The target was a DUF7718 family protein from Natrialbaceae.

Target sequence: MTDELEPVWEDWTNGTTQPTARIQQRVYYDHPIVTEFCIQLEYNRAVHYDMDQPAFREVARFDHNIAPNRGHDIREEGLHMDLFPRTEHEKKVEDFPHVPLPYAPKWCRRFLEEQYEHYLGRFEQIAGVKRPERFYD

Starting minibinder sequence: QIIILEDADGNEYEIEVDLDYLRRAAGPANSDLDEAMYLFIYLKRQIPNMSDEDLVDYLAKRYGLPLDEDQLDFFFDFFN

In silico complex, binder last:
């Protein structure tokens, strides 16, 4: 079942015609069980390059799958967040608190909403791009 | 398996649920909180008129949950 495949959050800076960032969410269920999720913060390079079409790239991703060999199973590994671009010294963040699995997608979304400027800034520094500055001080 | 719930008004509900399945889905190292939340989600569908507060009260007693601020947030914020 492919419920909840939609962008759930966007950030805009003044003077842009497209979002500068977004969070995408995919959650799959075998009710009441969460079988898979992906919560991903993305950066829109089109705003930097002044492109007509969006050009979203991954910045940070939480994911989970209960199927063997299908990625991360947070029941065993705990939450971790992949970082992009990856560097030799920094590929992911760990040490998140325990979050009950059914609530984990919402927790991850809120974490990214609260911390997005930090992770977007990291992406920009590594990728050599820059969002327009906010209009108000 | 059959569980019996009572709301604050004294109404009883008799619900069939596969608790072993919910425990396995919560995982071998996970807490009673994970299983309780799966049961919460299941019961919300089975008893749509029972309040979130009454369900959480039942689950807290069943699983021995301390219901600190973080745990309450997990339950009450889940469907918002």
């Amino acid at each position: 079942m492919t419920d909840e495949l939609e962008p759930v959050w966007e950030d805009w800076t003044n003077g842009t015609t497209q979002p500068t960032a977004r969070i995408q969410q995919r959650v799959y269920y075998d009710h009441p069980i969460v079988t898979e999720f992906c919560i991903q913060l993305e950066y829109n390079r089109a705003v930097h390059y002044d492109m007509d079409q969006p050009a979203f790239r991954e910045v940070a991703r939480f994911d989970h799958n209960i199927a063997p060999n299908r990625g991360h199973d947070i029941r065993e590994e705990g939450l971790h967040m992949d970082l992009f671009p990856r560097t030799e010294h920094e590929k992911k963040v760990e040490d998140f608190p325990h979050v009950p699995l059914p609530y984990a997608p919402k927790w991850c979304r809120r974490f990214l909403e609260e911390q997005y400027e930090h992770y977007l800034g990291r992406f920009e520094q590594i990728a050599g791009v820059k969002r327009p500055e906010r209009f108000y001080d | 398996q059959i569980i019996i719930l009572e709301d604050a008004d004294g109404n009883e509900y008799e619900i069939e649920v596969d608790l072993d399945y919910l425990r396995r889905a919560a995982g071998p190292a996970n807490s009673d909180l994970d299983e309780a939340m799966y049961l919460f989600i299941y019961l919300k569908r089975q008893i749509p008129n029972m309040s979130d507060e009454d369900l959480v009260d039942y689950l807290a007693k069943r699983y021995g949950l301390p219901l600190d601020e973080d745990q309450l947030d997990f339950f009450f914020d889940f469907f918002n």

Every structure and outcome here came from computational prediction, and none was tested by experiment.

The first mutant, Leu33Thr/Phe78Arg, was expected to hurt binding badly. The model could not place it reliably on the target. In the starting binder, Leu33 had rested on the target's Pro100, and Phe78 on its Pro102 and Tyr103. Both changes put polar groups against ring surfaces, and the arginine may also have been repelled by the target's nearby Lys106.

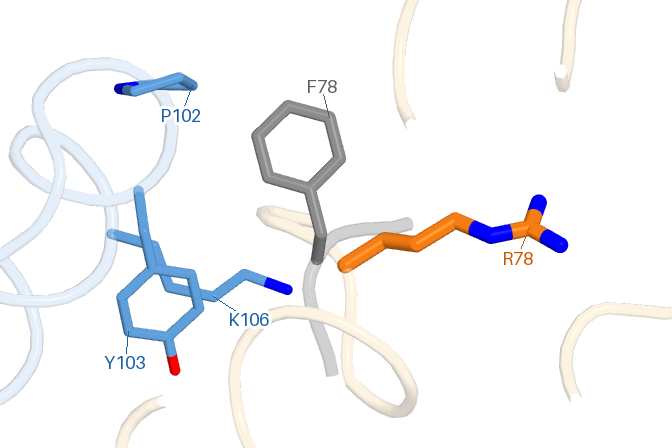
Phe78Arg, laid onto the earlier pose, near target Pro102, Tyr103 and Lys106, with the old side chain gray, the new one orange and target residues blue. Dashes in these pictures mark polar contacts in a single prediction; some don't hold up in repeat predictions, and the text doesn't count them.

With Asp34Tyr/Asn80Gln, predicted binding was far weaker, and no dependable complex emerged. The binder's Asp34 had lain against the target's Pro100 and hydrogen-bonded to its His98 and the backbone of its Leu101. A bulky tyrosine would struggle to reproduce that short reach. Binder Asn80 had made a backbone hydrogen bond with target Lys106, but its share in the loss could not be separated.

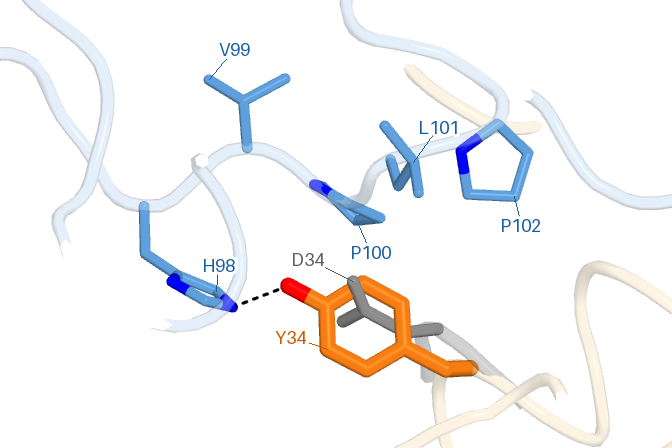
Asp34Tyr beside the target stretch from His98 to Pro102.

Tyr21Phe/Tyr38Phe/Asp77Asn/Phe78Gln underperformed by a wide margin in silico, leaving the binding mode uncertain. The binder lost the Tyr21 hydroxyl, the likely hydrogen-bond partner of target Asp30, and the Asp77 charge that had paired with target Arg110. It also lost the ring at position 78 and the hydroxyl of Tyr38, which had nestled among the target's Pro32, Ile33, Leu101 and Pro102. Even conservative-looking changes can remove a good deal of chemistry.

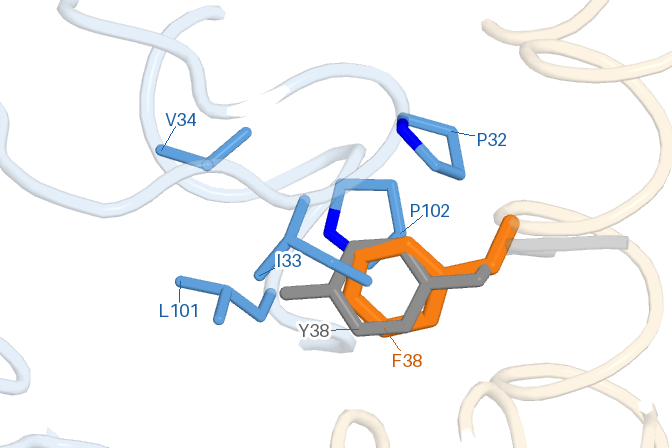
Tyr38Phe among target Pro32, Ile33, Val34, Leu101 and Pro102.

Phe78Gln alone lowered predicted affinity. The glutamine only grazed the target's Pro102, Tyr103 and Lys106, and binder Met37 lost its contact with Tyr103. A flexible amide was apparently a poor cover for this largely nonpolar patch. The loss was smaller than in the previous mutant, suggesting that the other changes there had added to the damage.

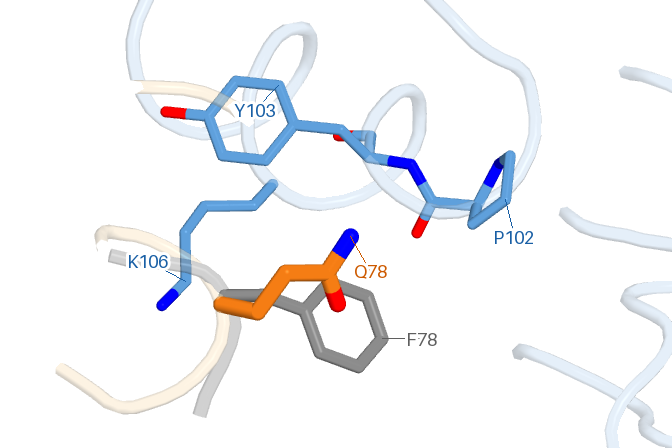
Phe78Gln facing target Pro102, Tyr103 and Lys106.

Pro28Gly was expected to help. Neither residue at this binder loop position made lasting contact with the target, so contacts did not explain the gain. Glycine permits backbone angles that proline forbids, and may have let the loop between the first two helices settle more comfortably. This mutant became the parent sequence, on which the next changes were made.

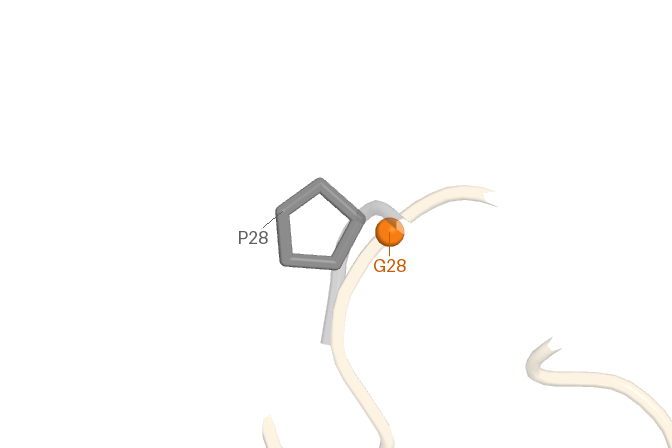
Pro28Gly, with no target residue near enough to be drawn.

For Phe74Met, predicted binding was weaker than for the parent sequence. The methionine, in the binder's fourth helix, kept the phenylalanine's contacts with target Pro100 and Tyr103 and also reached Val99. Binder Asp77 gained packing against Tyr103, while binder Tyr42 came away from target Pro32. These mixed shifts gave no clear cause, and the change was set aside.

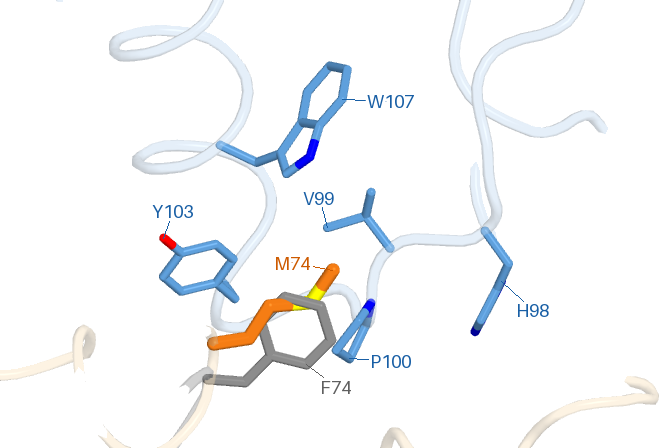
Phe74Met with target His98, Val99, Pro100, Tyr103 and Trp107.

Tyr38Leu/Arg45Tyr sharply reduced predicted affinity and gave no trustworthy pose. Both positions lay in the binder's second helix. Tyr38 had bridged two target segments, Pro32 and Ile33 on one side and Leu101 and Pro102 on the other, a span that leucine may have been too small to fill. Arg45 had both leaned on and hydrogen-bonded to target His31, which a rigid ring might not manage.

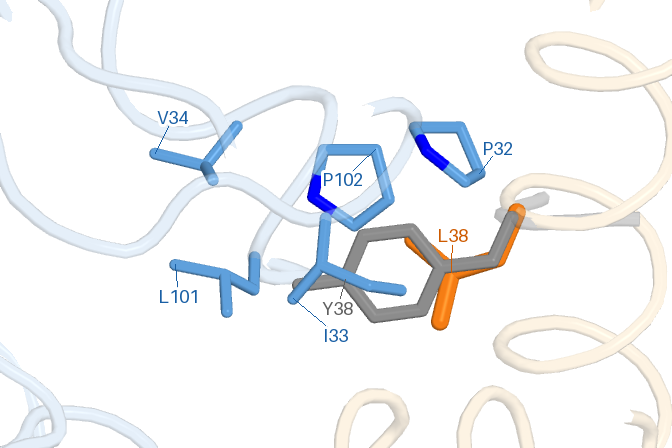
Tyr38Leu amid target Pro32, Ile33, Val34, Leu101 and Pro102.

Ala25Leu/Arg45Asp fell far below the parent sequence in silico. The leucine touched the target's Pro32 as well as Ile33, but the alanine's backbone hydrogen bond with target Arg75 disappeared, and the short Asp45 no longer held target His31. In the binder's first helix, Tyr21 lost its hold on target Asp30 and Ile33, and Leu22 left Pro32. The extra bulk at position 25 may have pried that helix away.

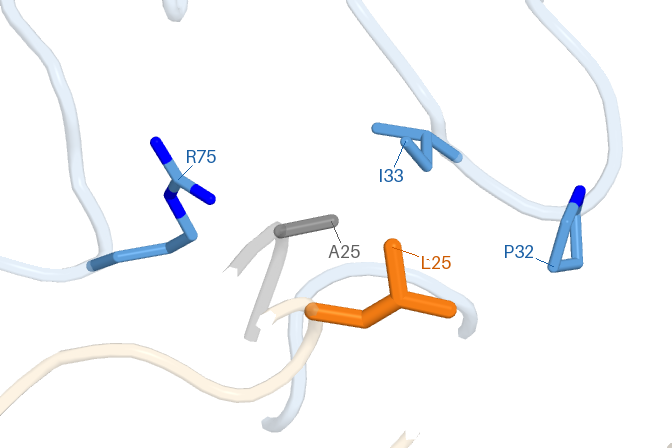
Ala25Leu next to target Pro32, Ile33 and Arg75.

Tyr21Phe/Leu22Phe/Ala26Ile/Asp77Gly was expected to hurt greatly, and the model found no convincing arrangement for it. Binder Asp77 had hydrogen-bonded to target Tyr103 and formed a salt bridge with Arg110; glycine offered no side chain for either and tends to loosen helices. The binder's first helix also lost a hydroxyl and gained bulk where Leu22 had met target Pro32 and Ala26 had brushed Arg75.

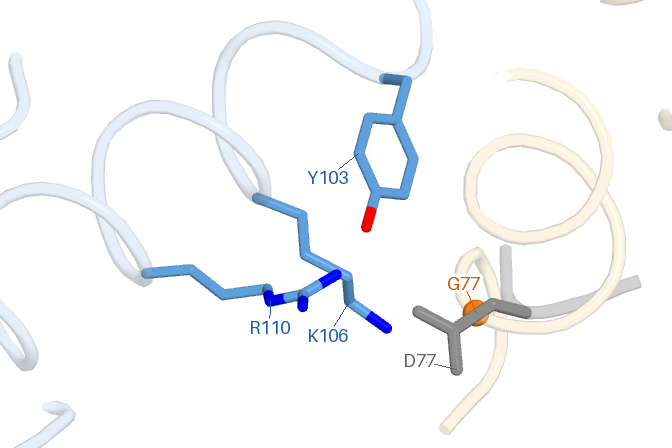
Asp77Gly opposite target Tyr103, Lys106 and Arg110.

Predicted binding for Tyr21Gln/Asp34Leu/Asp77Leu/Phe78Leu was much weaker, with no well-defined complex. Leucine could not replace the hydrogen bonds from the binder's two aspartates to the target's His98, Leu101 backbone and Tyr103, or the charge pairing with Arg110. Leaving such polar groups without partners is generally costly. The rings at binder positions 21 and 78 went too, so no single cause stood out.

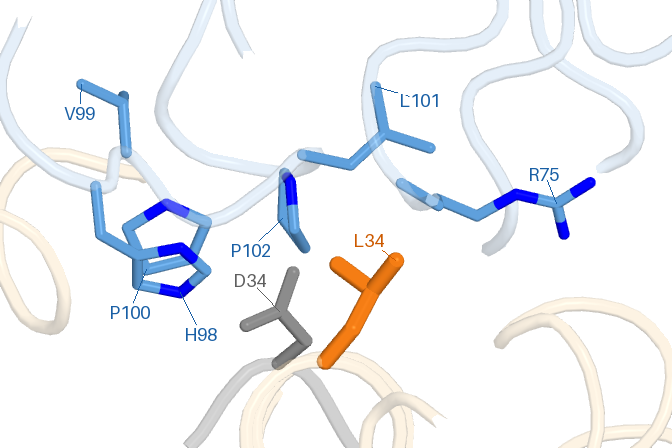
Asp34Leu with target Arg75 and the stretch from His98 to Pro102.

Met37Asn/Asn80His also underperformed severely in silico and could not be positioned with confidence. Binder Met37 had stretched across the target's Pro100, Pro102 and Tyr103, a job suited to a long, pliable, nonpolar side chain. Shortening it to a polar amide was a plausible cause, although the histidine at the binder's end, near target Lys106, may have contributed.

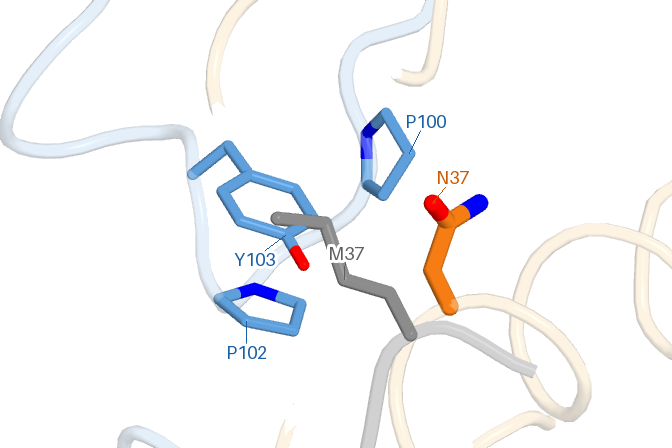
Met37Asn over target Pro100, Pro102 and Tyr103.

Ala25Arg/Leu33Phe had far lower predicted affinity, and its placement was unresolved. Binder Ala25 had sat against target Ile33 and close to Arg75, so arginine would bring both crowding and like charge. Phenylalanine at binder position 33 stayed nonpolar but changed the shape presented to target Pro100. Both enlargements of Ala25 had now accompanied large losses, though neither was tested alone.

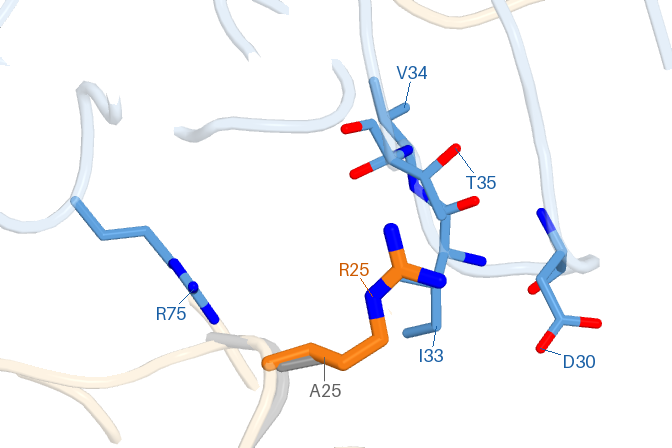
Ala25Arg, laid onto the earlier pose, near target Asp30, Ile33, Val34, Thr35 and Arg75.

Leu22Lys/Arg24Ile/Asn30Asp/Phe78Tyr was expected to hurt substantially, and again no reliable pose was found. Lysine put a charge where the binder had covered target Pro32, and tyrosine added a hydroxyl near target Pro102 and Tyr103. Binder Arg24 had made a backbone hydrogen bond with target Arg75, while binder Asn30 had only skimmed His98. The damage could not be assigned among them.

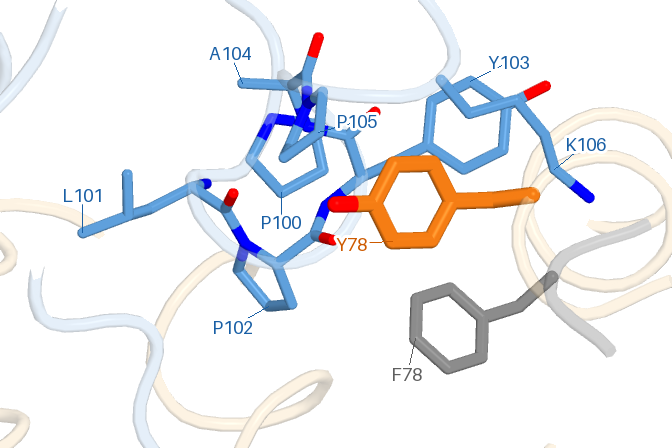
Phe78Tyr, laid onto the earlier pose, along the target stretch from Pro100 to Lys106.

With Arg24Gln/Asp34Asn/Tyr42Phe/Phe79Gly, predicted binding was weaker. Binder Asn34 kept the hydrogen bond to the target's Leu101 backbone but gave up His98 and Pro100, and Phe42 still covered target Pro32. Gln24 made only glancing contact with target Arg75. Gly79 lost a faint contact with target Lys106, and neighbouring Phe78 lost its backbone hydrogen bond there, perhaps because the binder's tail became floppier. New packing of binder Leu22 on target Ile33, and of Asp77 on Tyr103, apparently did not compensate.

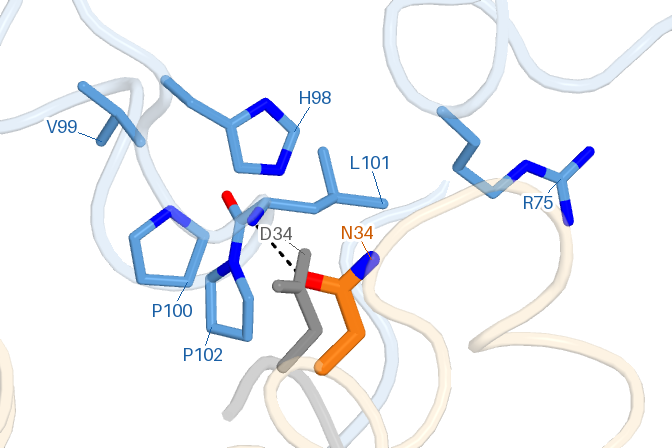
Asp34Asn near target Arg75 and residues His98 to Pro102.

Tyr42Ile/Arg45His/Asp77Tyr/Asn80Gly performed far worse in silico, without a credible docked structure. The changes affected both sides of the interface. Binder positions 42 and 45 had held the target's Pro32 and His31, while 77 and 80 had engaged its Tyr103, Lys106 and Arg110. Every mutant that removed the Asp77 charge had fared very poorly, though always with other changes present.

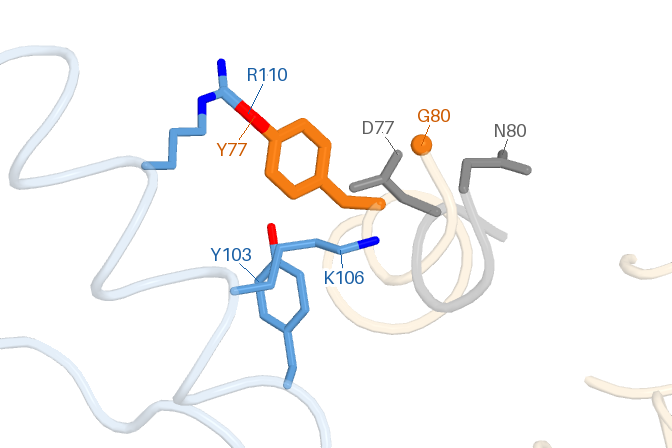
Asp77Tyr and Asn80Gly beside target Tyr103, Lys106 and Arg110.

Tyr21Arg/Phe74Met raised predicted affinity. Binder Arg21 formed a salt bridge with target Asp30 and hydrogen-bonded to the target backbone at Asp30 and His31, while still lying against Ile33. Met74 kept the contacts with target Pro100 and Tyr103, and binder Asn30 settled against His98. Since Phe74Met alone had been unfavorable in the same parent sequence, the arginine was the likely source of the gain: its charged tip suited the acid, and its long stem suited the isoleucine. Both changes joined Pro28Gly in the new parent sequence.

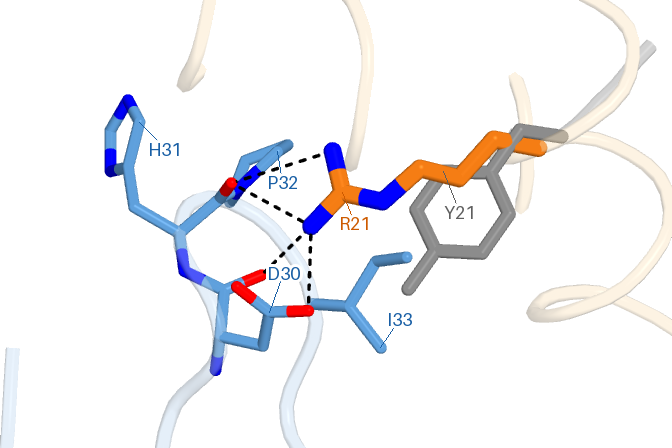
Tyr21Arg with target Asp30, His31, Pro32 and Ile33.

Asn30His/Asp34Asn/Phe78Val/Phe79Asn outperformed that parent sequence in silico. Binder His30 stayed against target His98, and Asn34 again kept only its hydrogen bond to the Leu101 backbone. Val78 lost the backbone bond with target Lys106 but, unlike the earlier glutamine, maintained packing on Pro102 and Tyr103. Binder Asn79 had no lasting target contact, and Asp77 gained packing on Tyr103. The contacts did not clearly account for the improvement, and Asp34Asn had now appeared in both a gain and a loss. All four changes were carried forward.

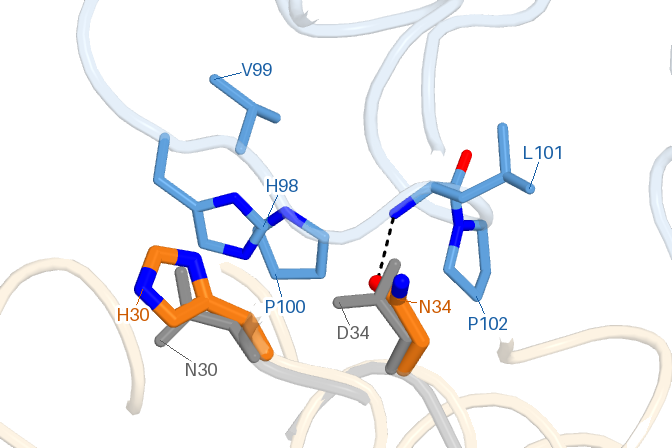
Asp34Asn and Asn30His along the target stretch from His98 to Pro102.

Gly27His/Met74Val was expected to hurt. The histidine packed against and hydrogen-bonded to target Arg75, which the glycine had hardly reached, but binder Arg24 lost its own bond to that residue. Val74 kept target Tyr103 and no longer reached Pro100. Binder Met37 and Ile41 also slipped off Tyr103 and Pro102, respectively, suggesting that a new contact at the edge did not repay looser packing in the middle. The parent sequence was retained.

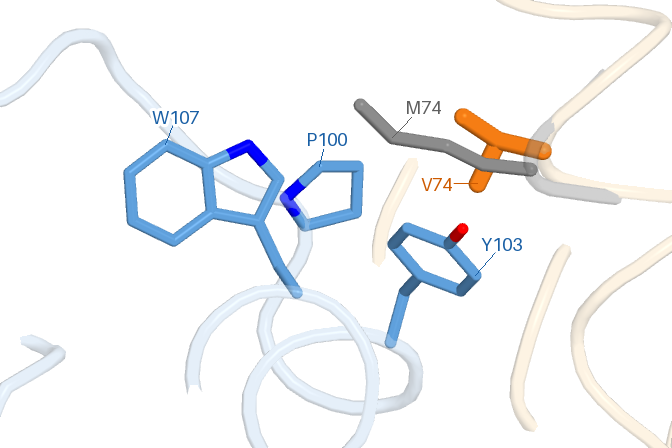
Met74Val near target Pro100, Tyr103 and Trp107.

The best design overall was therefore Tyr21Arg/Pro28Gly/Asn30His/Asp34Asn/Phe74Met/Phe78Val/Phe79Asn. Its predicted binding was far stronger than that of the starting design, and its interface was modelled with confidence.

Final sequence: QIIILEDADGNEYEIEVDLDRLRRAAGGAHSDLNEAMYLFIYLKRQIPNMSDEDLVDYLAKRYGLPLDEDQLDMFFDVNN

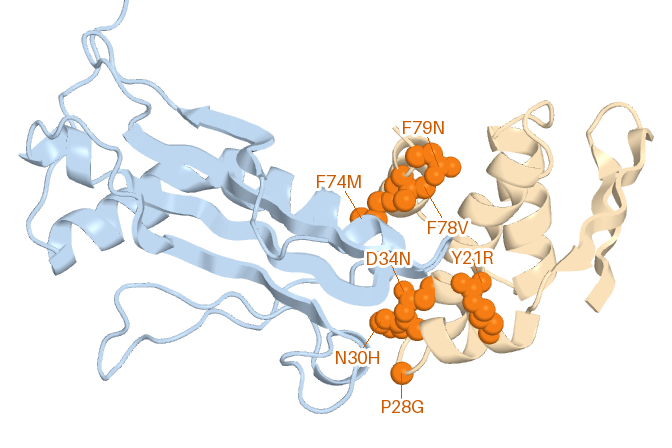
The whole final complex, with the target pale blue, the binder pale orange and side chains that differ from the start as orange spheres.

The predictions favored a binder that covered the target's Pro32, Ile33, Pro100, Leu101, Pro102 and Tyr103 with close-fitting, largely nonpolar side chains. Binder Tyr38 and Ile41 bridged the two segments, with Leu22, a small Ala25 and an aromatic residue at 42 on the Pro32 side. Leu33, Met37 and positions 74 and 78 covered the other side. Position 74 appeared to need enough length to reach Pro100, whereas valine sufficed at 78 in the final combination.

Around that patch, the predictions favored matched polar groups: binder Arg21 for target Asp30, Arg45 for His31, a short aspartate or asparagine at 34 for the Leu101 backbone, and Asp77 for Tyr103, Lys106 and Arg110. Glycine was preferred to proline at binder loop position 28. The changes to avoid were polar replacements on the nonpolar patch, added bulk at 25, large or nonpolar side chains at 34, and loss of Arg45 or the Asp77 charge. Most of those warnings came from mutants with several changes, so they were less certain for any one position.